The binder covers a patch of helix, strand and loop on a SnoaL-like domain-containing protein from the Terrabacteria group, a surface that mixes nonpolar side chains with polar and charged ones.

Target sequence: MLIPNDFRALADRIEIAALGAEFSDAVMMRDPDRLLTLFTDDAVLRIPDAQIELTGRAELQHALPRMQAAWEYFIQHTHAGVVELDGDTAAGRAPILELGRLKSGSSHSNYAIYHDRYRRTPDGWKFTERVYEIRYLDNSPLPGAPPGEHGLDVDVSAARLQG

The binder is a nanobody, and its starting sequence is: QVQLQESGGGLVQAGGSLRLSCTTSGRSFSLKSMSWFRQAPGEEREFVGAINLSDGSTDYADSVKGRFTISRDNAKNTFYLQMNSLKTEDTAVYYCAAGWYPEAFWPEEFAYWGQGTQVTVSS

Predicted complex (target, then binder):
């Protein structure tokens, strides 16, 4: 059943979806303290294609701010995914659109999927596992850049006329 | 968790040679690069050189090219910095660093750092 009949299950699905959105926002806002709050103390984050595995709060607390610091810019969108509830646990998949450039210049644009596991805790639902699966990778140099320090240099009124 | 430990620092006369070692322990299989940085008193940490662990290629700062060589011994989980033709301006604390990105040279691109080893080059 894709949509449950009771309000508790609906609230659970909304809260779990918010975790994915909070993850991408915390990464883009360079807020590793908030990012850590999304995980249980024993959580695992894995990026198999890069041979990265971070197990537990100590490894996540060390690694997450350093991963964020390495990027000149990093953009990640978490899209609506699927969730299967099982009482106080859940599993799901979250589609990801991501691009970024390291300070050293290496670039990527990914279409990916996070394979997620979740647990209900006294502080709400948390990730127990995130496994990043690349579905499409483009390592071509990114030609664009974020806006300059003083804001946008482009005419946004022209973009509205096209939409 | 990855831990790094440098050794081999000391006092050496200008024109001399010294070899620094960096031993890795823990979950080093996730590392894609190893690097040496140095810091003289009152200065910022400066890139010296790095090795890409995926293909073995090396890159060096212009100030040390031709004089310094990075190598590794996978059996000992150890990386080396061979420093030849040392100059007084090479005097610094030398740091070993490691990270997840194969072509890295900014300090922010390295997640794990050793405590440093002093190299002093006298005239």
């Amino acid at each position: 059943m894709l949509i449950p009949n009771d309000f508790r299950a609906l609230a659970d699905r909304i809260e779990i979806a918010a975790l994915g959105a909070e993850f991408s926002d915390a990464v883009m806002m360079r807020d590793p303290d908030r990012l850590l709050t999304l995980f249980t103390d024993d959580a695992v984050l894995r990026i198999p294609d890069a041979q990265i595995e971070l197990t537990g709060r100590a490894e996540l607390q060390h690694a997450l701010p350093r991963m964020q610091a390495a990027w000149e810019y990093f953009i990640q969108h978490t899209h609506a995914g699927v969730v299967e509830l099982d009482g106080d646990t859940a599993a799901g998949r979250a589609p990801i659109l991501e691009l970024g450039r390291l300070k050293s210049g290496s670039s990527h644009s990914n279409y990916a999927i996070y394979h997620d596991r979740y647990r209900r805790t006294p502080d709400g639902w948390k990730f127990t596992e995130r496994v990043y699966e690349i579905r499409y990778l483009d390592n071509s140099p990114l030609p664009g850049a974020p806006p300059g320090e003083h804001g946008l240099d482009v005419d946004v009124s022209a973009a509205r006329l096209q939409g | 968790q990855v831990q790094l430990q440098e050794s081999g620092g000391g006092l050496v006369q200008a024109g001399g040679s010294l070899r620094l070692s960096c031993t890795t322990s823990g979950r080093s299989f996730s590392l894609k690069s190893m690097s040496w940085f140095r810091q003289a008193p009152g200065e910022e940490r400066e890139f010296v050189g790095a090795i890409n662990l995926s293909d073995g290629s090396t890159d060096y700062a212009d100030s040390v090219k031709g004089r310094f060589t990075i190598s590794r011994d996978n059996a000992k989980n150890t990386f080396y910095l061979q420093m030849n033709s040392l100059k007084t301006e090479d005097t610094a604390v030398y740091y070993c660093a490691a990270g997840w990105y194969p072509e890295a040279f900014w300090p922010e691109e390295f997640a794990y750092w050793g405590q440093g080893t002093q190299v002093t080059v006298s005239s």

Every structure and binding outcome described here is computed, not measured. Residues are numbered sequentially along each chain, without an antibody numbering scheme. Each round edits the template, meaning the best design so far.

## Round 1: position 103

Is the effect of glutamate 103 to serine on predicted affinity positive, negative, or null? Strongly negative. In the binder's CDR3 loop, Glu103 hydrogen-bonds through its backbone to target Ser104, whereas the serine variant cannot be placed reliably on the target. Serine has the same backbone, so that bond alone does not explain the loss.

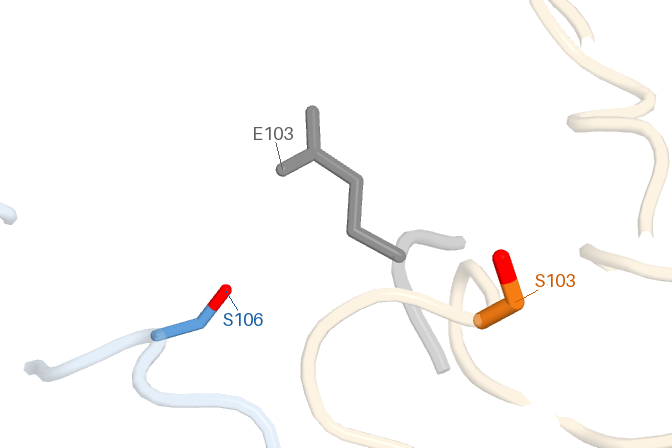
Glutamate 103 to serine, overlaid on the template's pose near target Ser106, with the old side chain gray, the new one orange and the target blue. In every panel, a dashed line is a polar contact in that particular model; the discussion ignores those that don't recur across predictions.

## Round 2: position 106

What happens to affinity when the binder takes the edit tryptophan 106 to tyrosine? Predicted affinity rises. Tryptophan rests against target Lys103 and Ser104 and hydrogen-bonds to the lysine's backbone. Tyrosine gives up the bond but keeps the packing, and binder Glu108 now reaches that lysine too. A smaller ring may fit this target loop more easily. The edit joins the template.

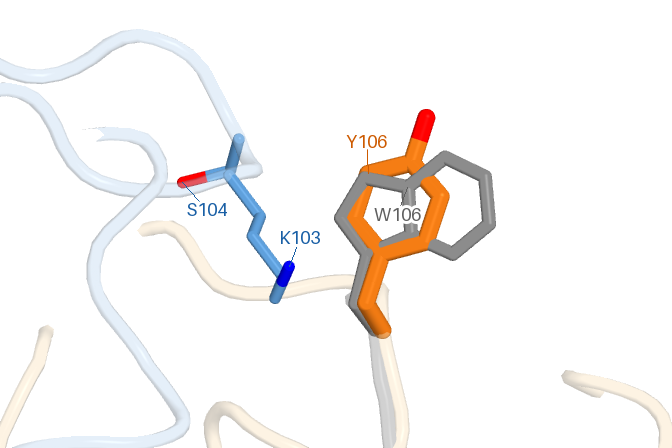
Tryptophan 106 to tyrosine, beside target Lys103 and Ser104.

## Round 3: position 101

If tyrosine 101 to methionine goes into the binder, is the complex more or less stable? Much less stable, by prediction. The tyrosine lies against target Ala70 and Leu102, and with methionine no dependable binding arrangement emerges. A flexible chain probably cannot replace a flat ring on this nonpolar surface.

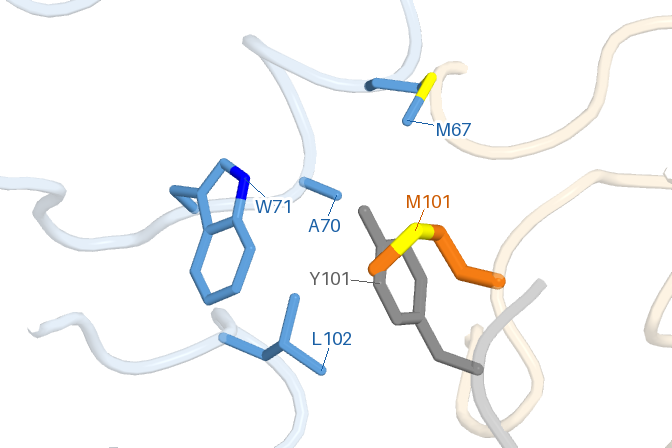
Tyrosine 101 to methionine, with target Met67, Ala70, Trp71 and Leu102.

## Round 4: position 108

Is the glutamate 108 to leucine variant a poorer binder than the template? Yes, it is predicted to be far poorer. The glutamate touches target Ala69 and Lys103, while the leucine variant's placement is uncertain. A negative charge near the lysine may matter, although no salt bridge is modelled there.

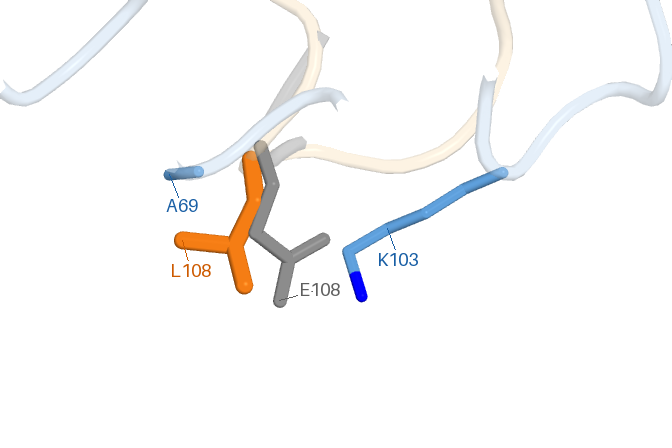
Glutamate 108 to leucine, overlaid on the template's pose by target Ala69 and Lys103.

## Round 5: position 105

What is the binding outcome of phenylalanine 105 to arginine? Improved binding, as computed. Phenylalanine sits against target Ser104, which arginine only grazes. Elsewhere, binder Glu103 gains a hydrogen bond to target Ser106, and binder Gln1 loses its backbone bond to target Glu59. Since arginine makes so little contact, the benefit may be indirect. The template takes on Arg105.

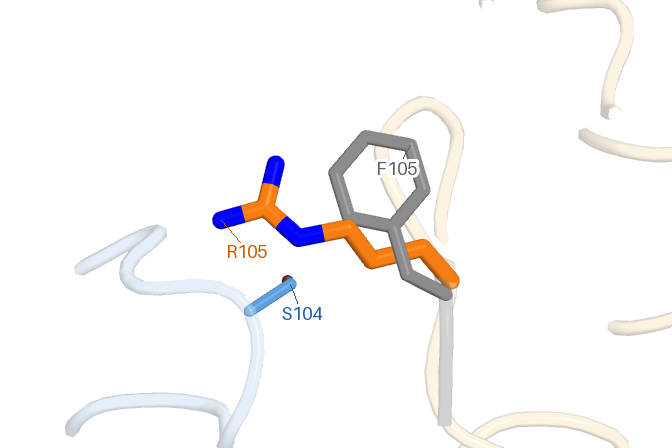
Phenylalanine 105 to arginine, near target Ser104.

## Round 6: positions 28 and 29

How do serine 28 to threonine and phenylalanine 29 to serine together change affinity? They are predicted to raise it. In CDR1, position 28 has no lasting contact with the target in either form, and position 29 meets target Gln51 in both. Binder Gln1 now leans on target Glu59, and binder Ser30 on target Ile52. The loop may settle better along the strand, though neither edit can be credited alone. Both enter the template.

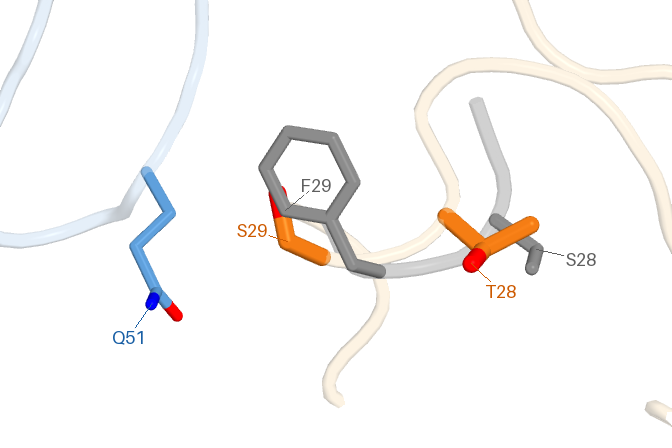
Serine 28 to threonine and phenylalanine 29 to serine, with target Gln51.

## Round 7: positions 101 and 110

Is the joint effect of tyrosine 101 to phenylalanine and phenylalanine 110 to leucine on computed affinity positive, negative, or null? Negative. Either ring at 101 contacts target Ala70, Trp71 and Leu102, and neither residue at 110 steadily engages the target. Despite some new packing nearby, hydrogen bonds disappear between binder Lys32 and target Gln51 and between binder Glu103 and target Ser104. The missing hydroxyl or altered support for CDR3 could be responsible.

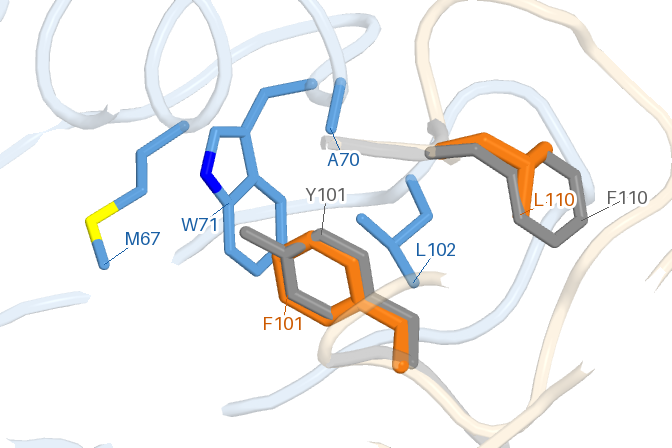
Tyrosine 101 to phenylalanine and phenylalanine 110 to leucine, with target Met67, Ala70, Trp71 and Leu102.

## Round 8: positions 30 and 103

What happens to affinity with serine 30 to asparagine and glutamate 103 to serine? Predicted affinity falls sharply. Asn30 keeps the contact with target Ile52 and adds a hydrogen bond to the backbone of target Glu53. Binder Ser103, however, only brushes target Ser104 and Ser106, where glutamate forms hydrogen bonds, and binder Glu109 lets go of target Lys103. Given round 1, the edit at 103 is the likelier cause.

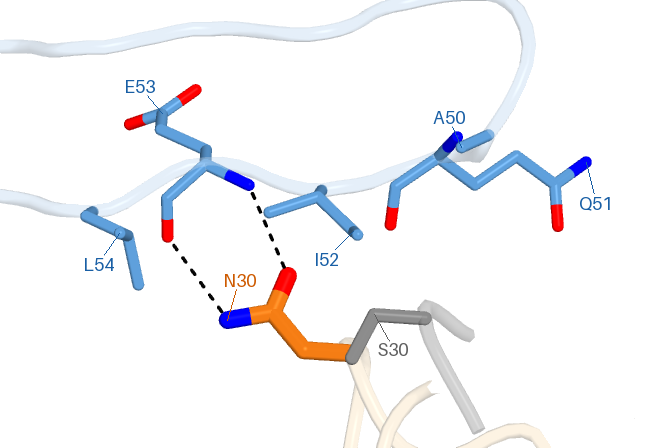
Serine 30 to asparagine, along target Ala50, Gln51, Ile52, Glu53 and Leu54.

## Round 9: positions 27 and 109

With arginine 27 to tyrosine and glutamate 109 to glutamine, is the complex more or less stable? It is expected to be far less stable. Binder Arg27 forms a salt bridge with target Glu59 and bonds to the backbone of target Glu53. Binder Glu109 hydrogen-bonds to the target loop at Lys103 and Ser104. The variant has no trustworthy pose, and removing either charge could account for that.

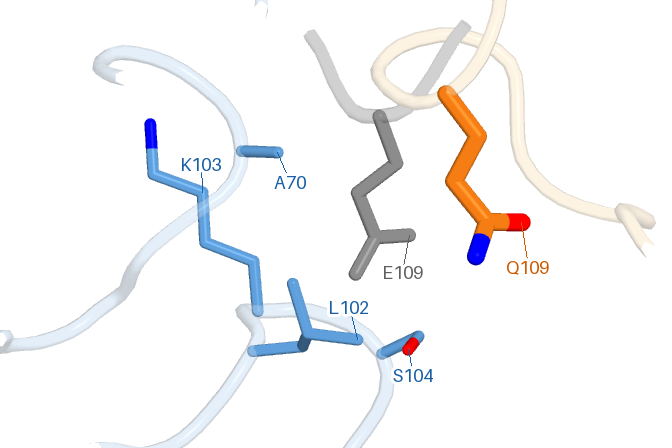
Glutamate 109 to glutamine, with target Ala70, Leu102, Lys103 and Ser104.

## Round 10: position 100

Is the tryptophan 100 to phenylalanine variant a poorer binder than the template? Yes, poorer in the prediction. Phenylalanine retains tryptophan's contacts with target Ile52, Ala63 and Met67 and adds Leu54. New polar contacts appear elsewhere, while binder Lys32 loses its bond to target Gln51. The contacts do not readily explain the decline, but the larger ring may fill the space between strand and helix better.

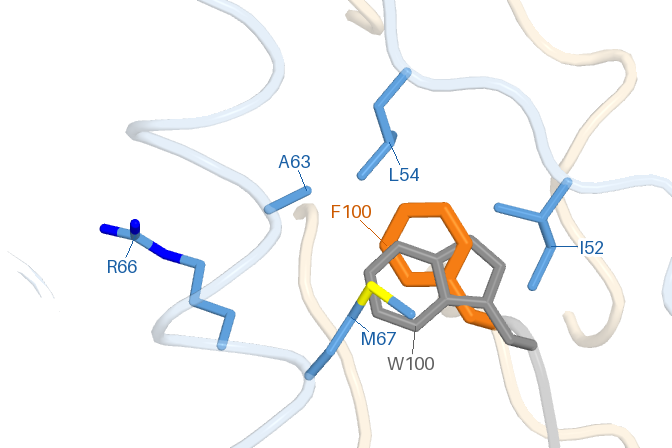
Tryptophan 100 to phenylalanine, among target Ile52, Leu54, Ala63, Arg66 and Met67.

## Round 11: position 112

What is the binding outcome of tyrosine 112 to lysine? Predicted binding is severely impaired. Tyrosine rests on target His62, and the lysine variant finds no convincing position. The edit removes an aromatic partner for the histidine and may bring a positive charge unfavorably near target Arg66.

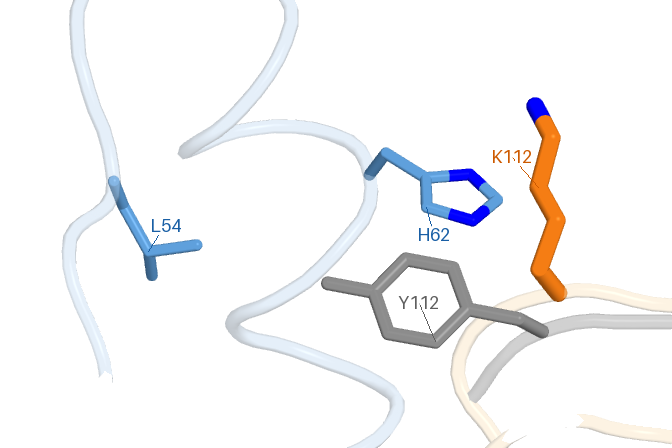
Tyrosine 112 to lysine, near target Leu54 and His62.

## Round 12: positions 101 and 105

How do tyrosine 101 to methionine and arginine 105 to lysine change affinity? They are predicted to lower it greatly. The tyrosine covers target Ala70, Trp71 and Leu102, while the arginine hardly reaches target Ser104. The edited complex is too uncertain to assign contacts. Methionine alone does similar harm in round 3, so this result says little about lysine.

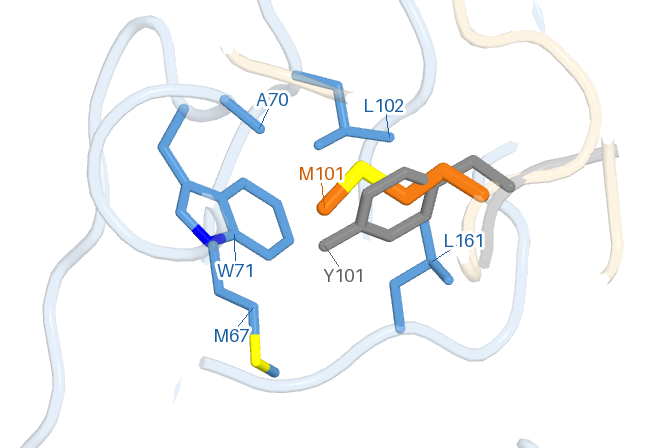
Tyrosine 101 to methionine, with target Met67, Ala70, Trp71, Leu102 and Leu161.

## Round 13: positions 30 and 108

Is the effect of serine 30 to threonine plus glutamate 108 to arginine on modelled affinity positive, negative, or null? Strongly negative. In the template, Ser30 touches target Ile52, and Glu108 touches target Ala69 and Lys103. The variant cannot be positioned with confidence. Losing the acid beside that lysine would fit round 4, though threonine may contribute.

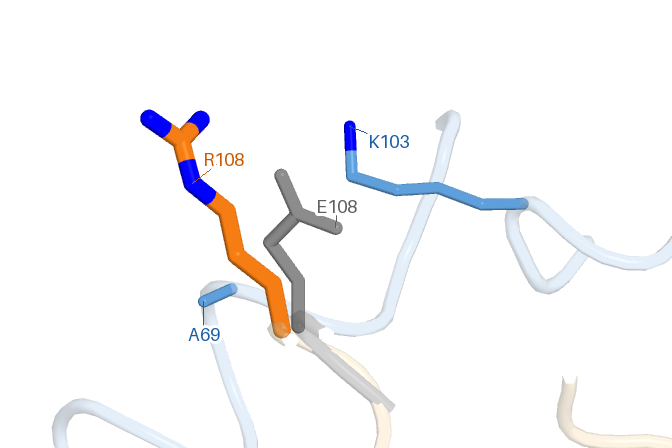
Glutamate 108 to arginine, overlaid on the template's pose by target Ala69 and Lys103.

## Round 14: positions 30 and 100

What happens to affinity when serine 30 to isoleucine accompanies tryptophan 100 to leucine? Computed affinity drops steeply. Both original residues meet target Ile52, with tryptophan also spanning target Ala63 and Met67, and their replacements yield no reliable complex. Leucine may be too small, in keeping with round 10, or isoleucine may crowd the strand.

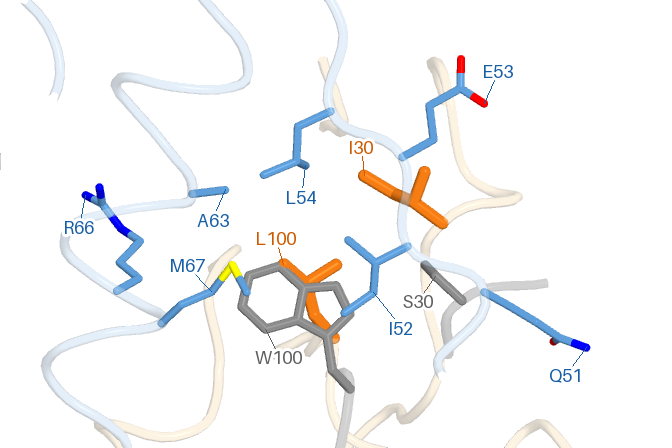
Serine 30 to isoleucine and tryptophan 100 to leucine, with target residues including Ile52, Ala63 and Met67.

## Round 15: position 112

If tyrosine 112 to leucine goes into the binder, is the complex more or less stable? Far less stable, as modelled. The ring's contact with target His62 gives way to an uncertain placement of the binder. Because leucine and lysine both fare badly, loss of the tyrosine ring is a simpler explanation than charge.

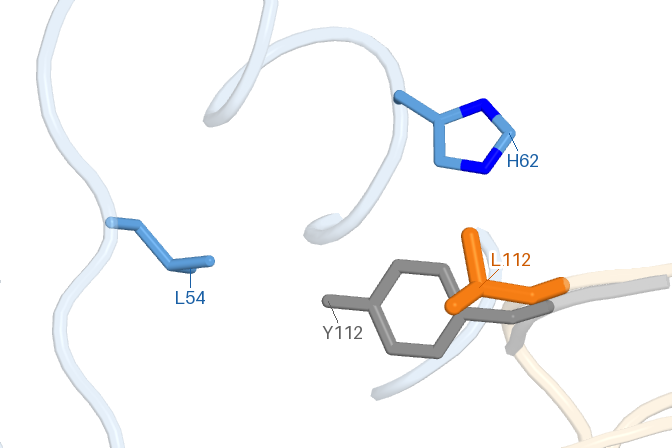
Tyrosine 112 to leucine, near target Leu54 and His62.

## What the target wants

The best design is the template from round 6, predicted to bind far better than the start. It carries serine 28 to threonine, phenylalanine 29 to serine, phenylalanine 105 to arginine and tryptophan 106 to tyrosine.

Final sequence: QVQLQESGGGLVQAGGSLRLSCTTSGRTSSLKSMSWFRQAPGEEREFVGAINLSDGSTDYADSVKGRFTISRDNAKNTFYLQMNSLKTEDTAVYYCAAGWYPEARYPEEFAYWGQGTQVTVSS

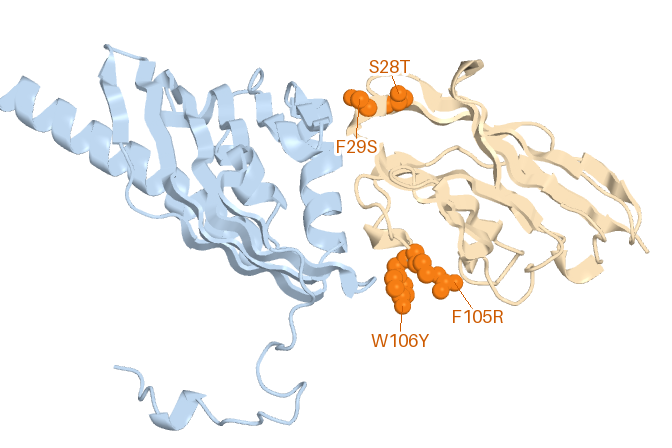
The final complex, with the target pale blue, the binder pale orange and side chains that differ from the start as orange spheres.

The predictions favor aromatic side chains in the binder's CDR3: Trp100 over target Ile52, Ala63 and Met67, Tyr101 over target Ala70, Trp71 and Leu102, and Tyr112 against target His62. Around the target's Lys103 and Ser104, they favor binder glutamates at 103 and 108, tyrosine over tryptophan at 106, and arginine over phenylalanine at 105. Binder Arg27 and Glu109 supply charged anchors, and small polar residues suit binder positions 28 to 30, though the evidence for these comes only from paired edits.

The changes to avoid, by these predictions, are shrinking binder Trp100, replacing Tyr101 or Tyr112 with nonaromatic chains, and removing the glutamates that face the target's loop.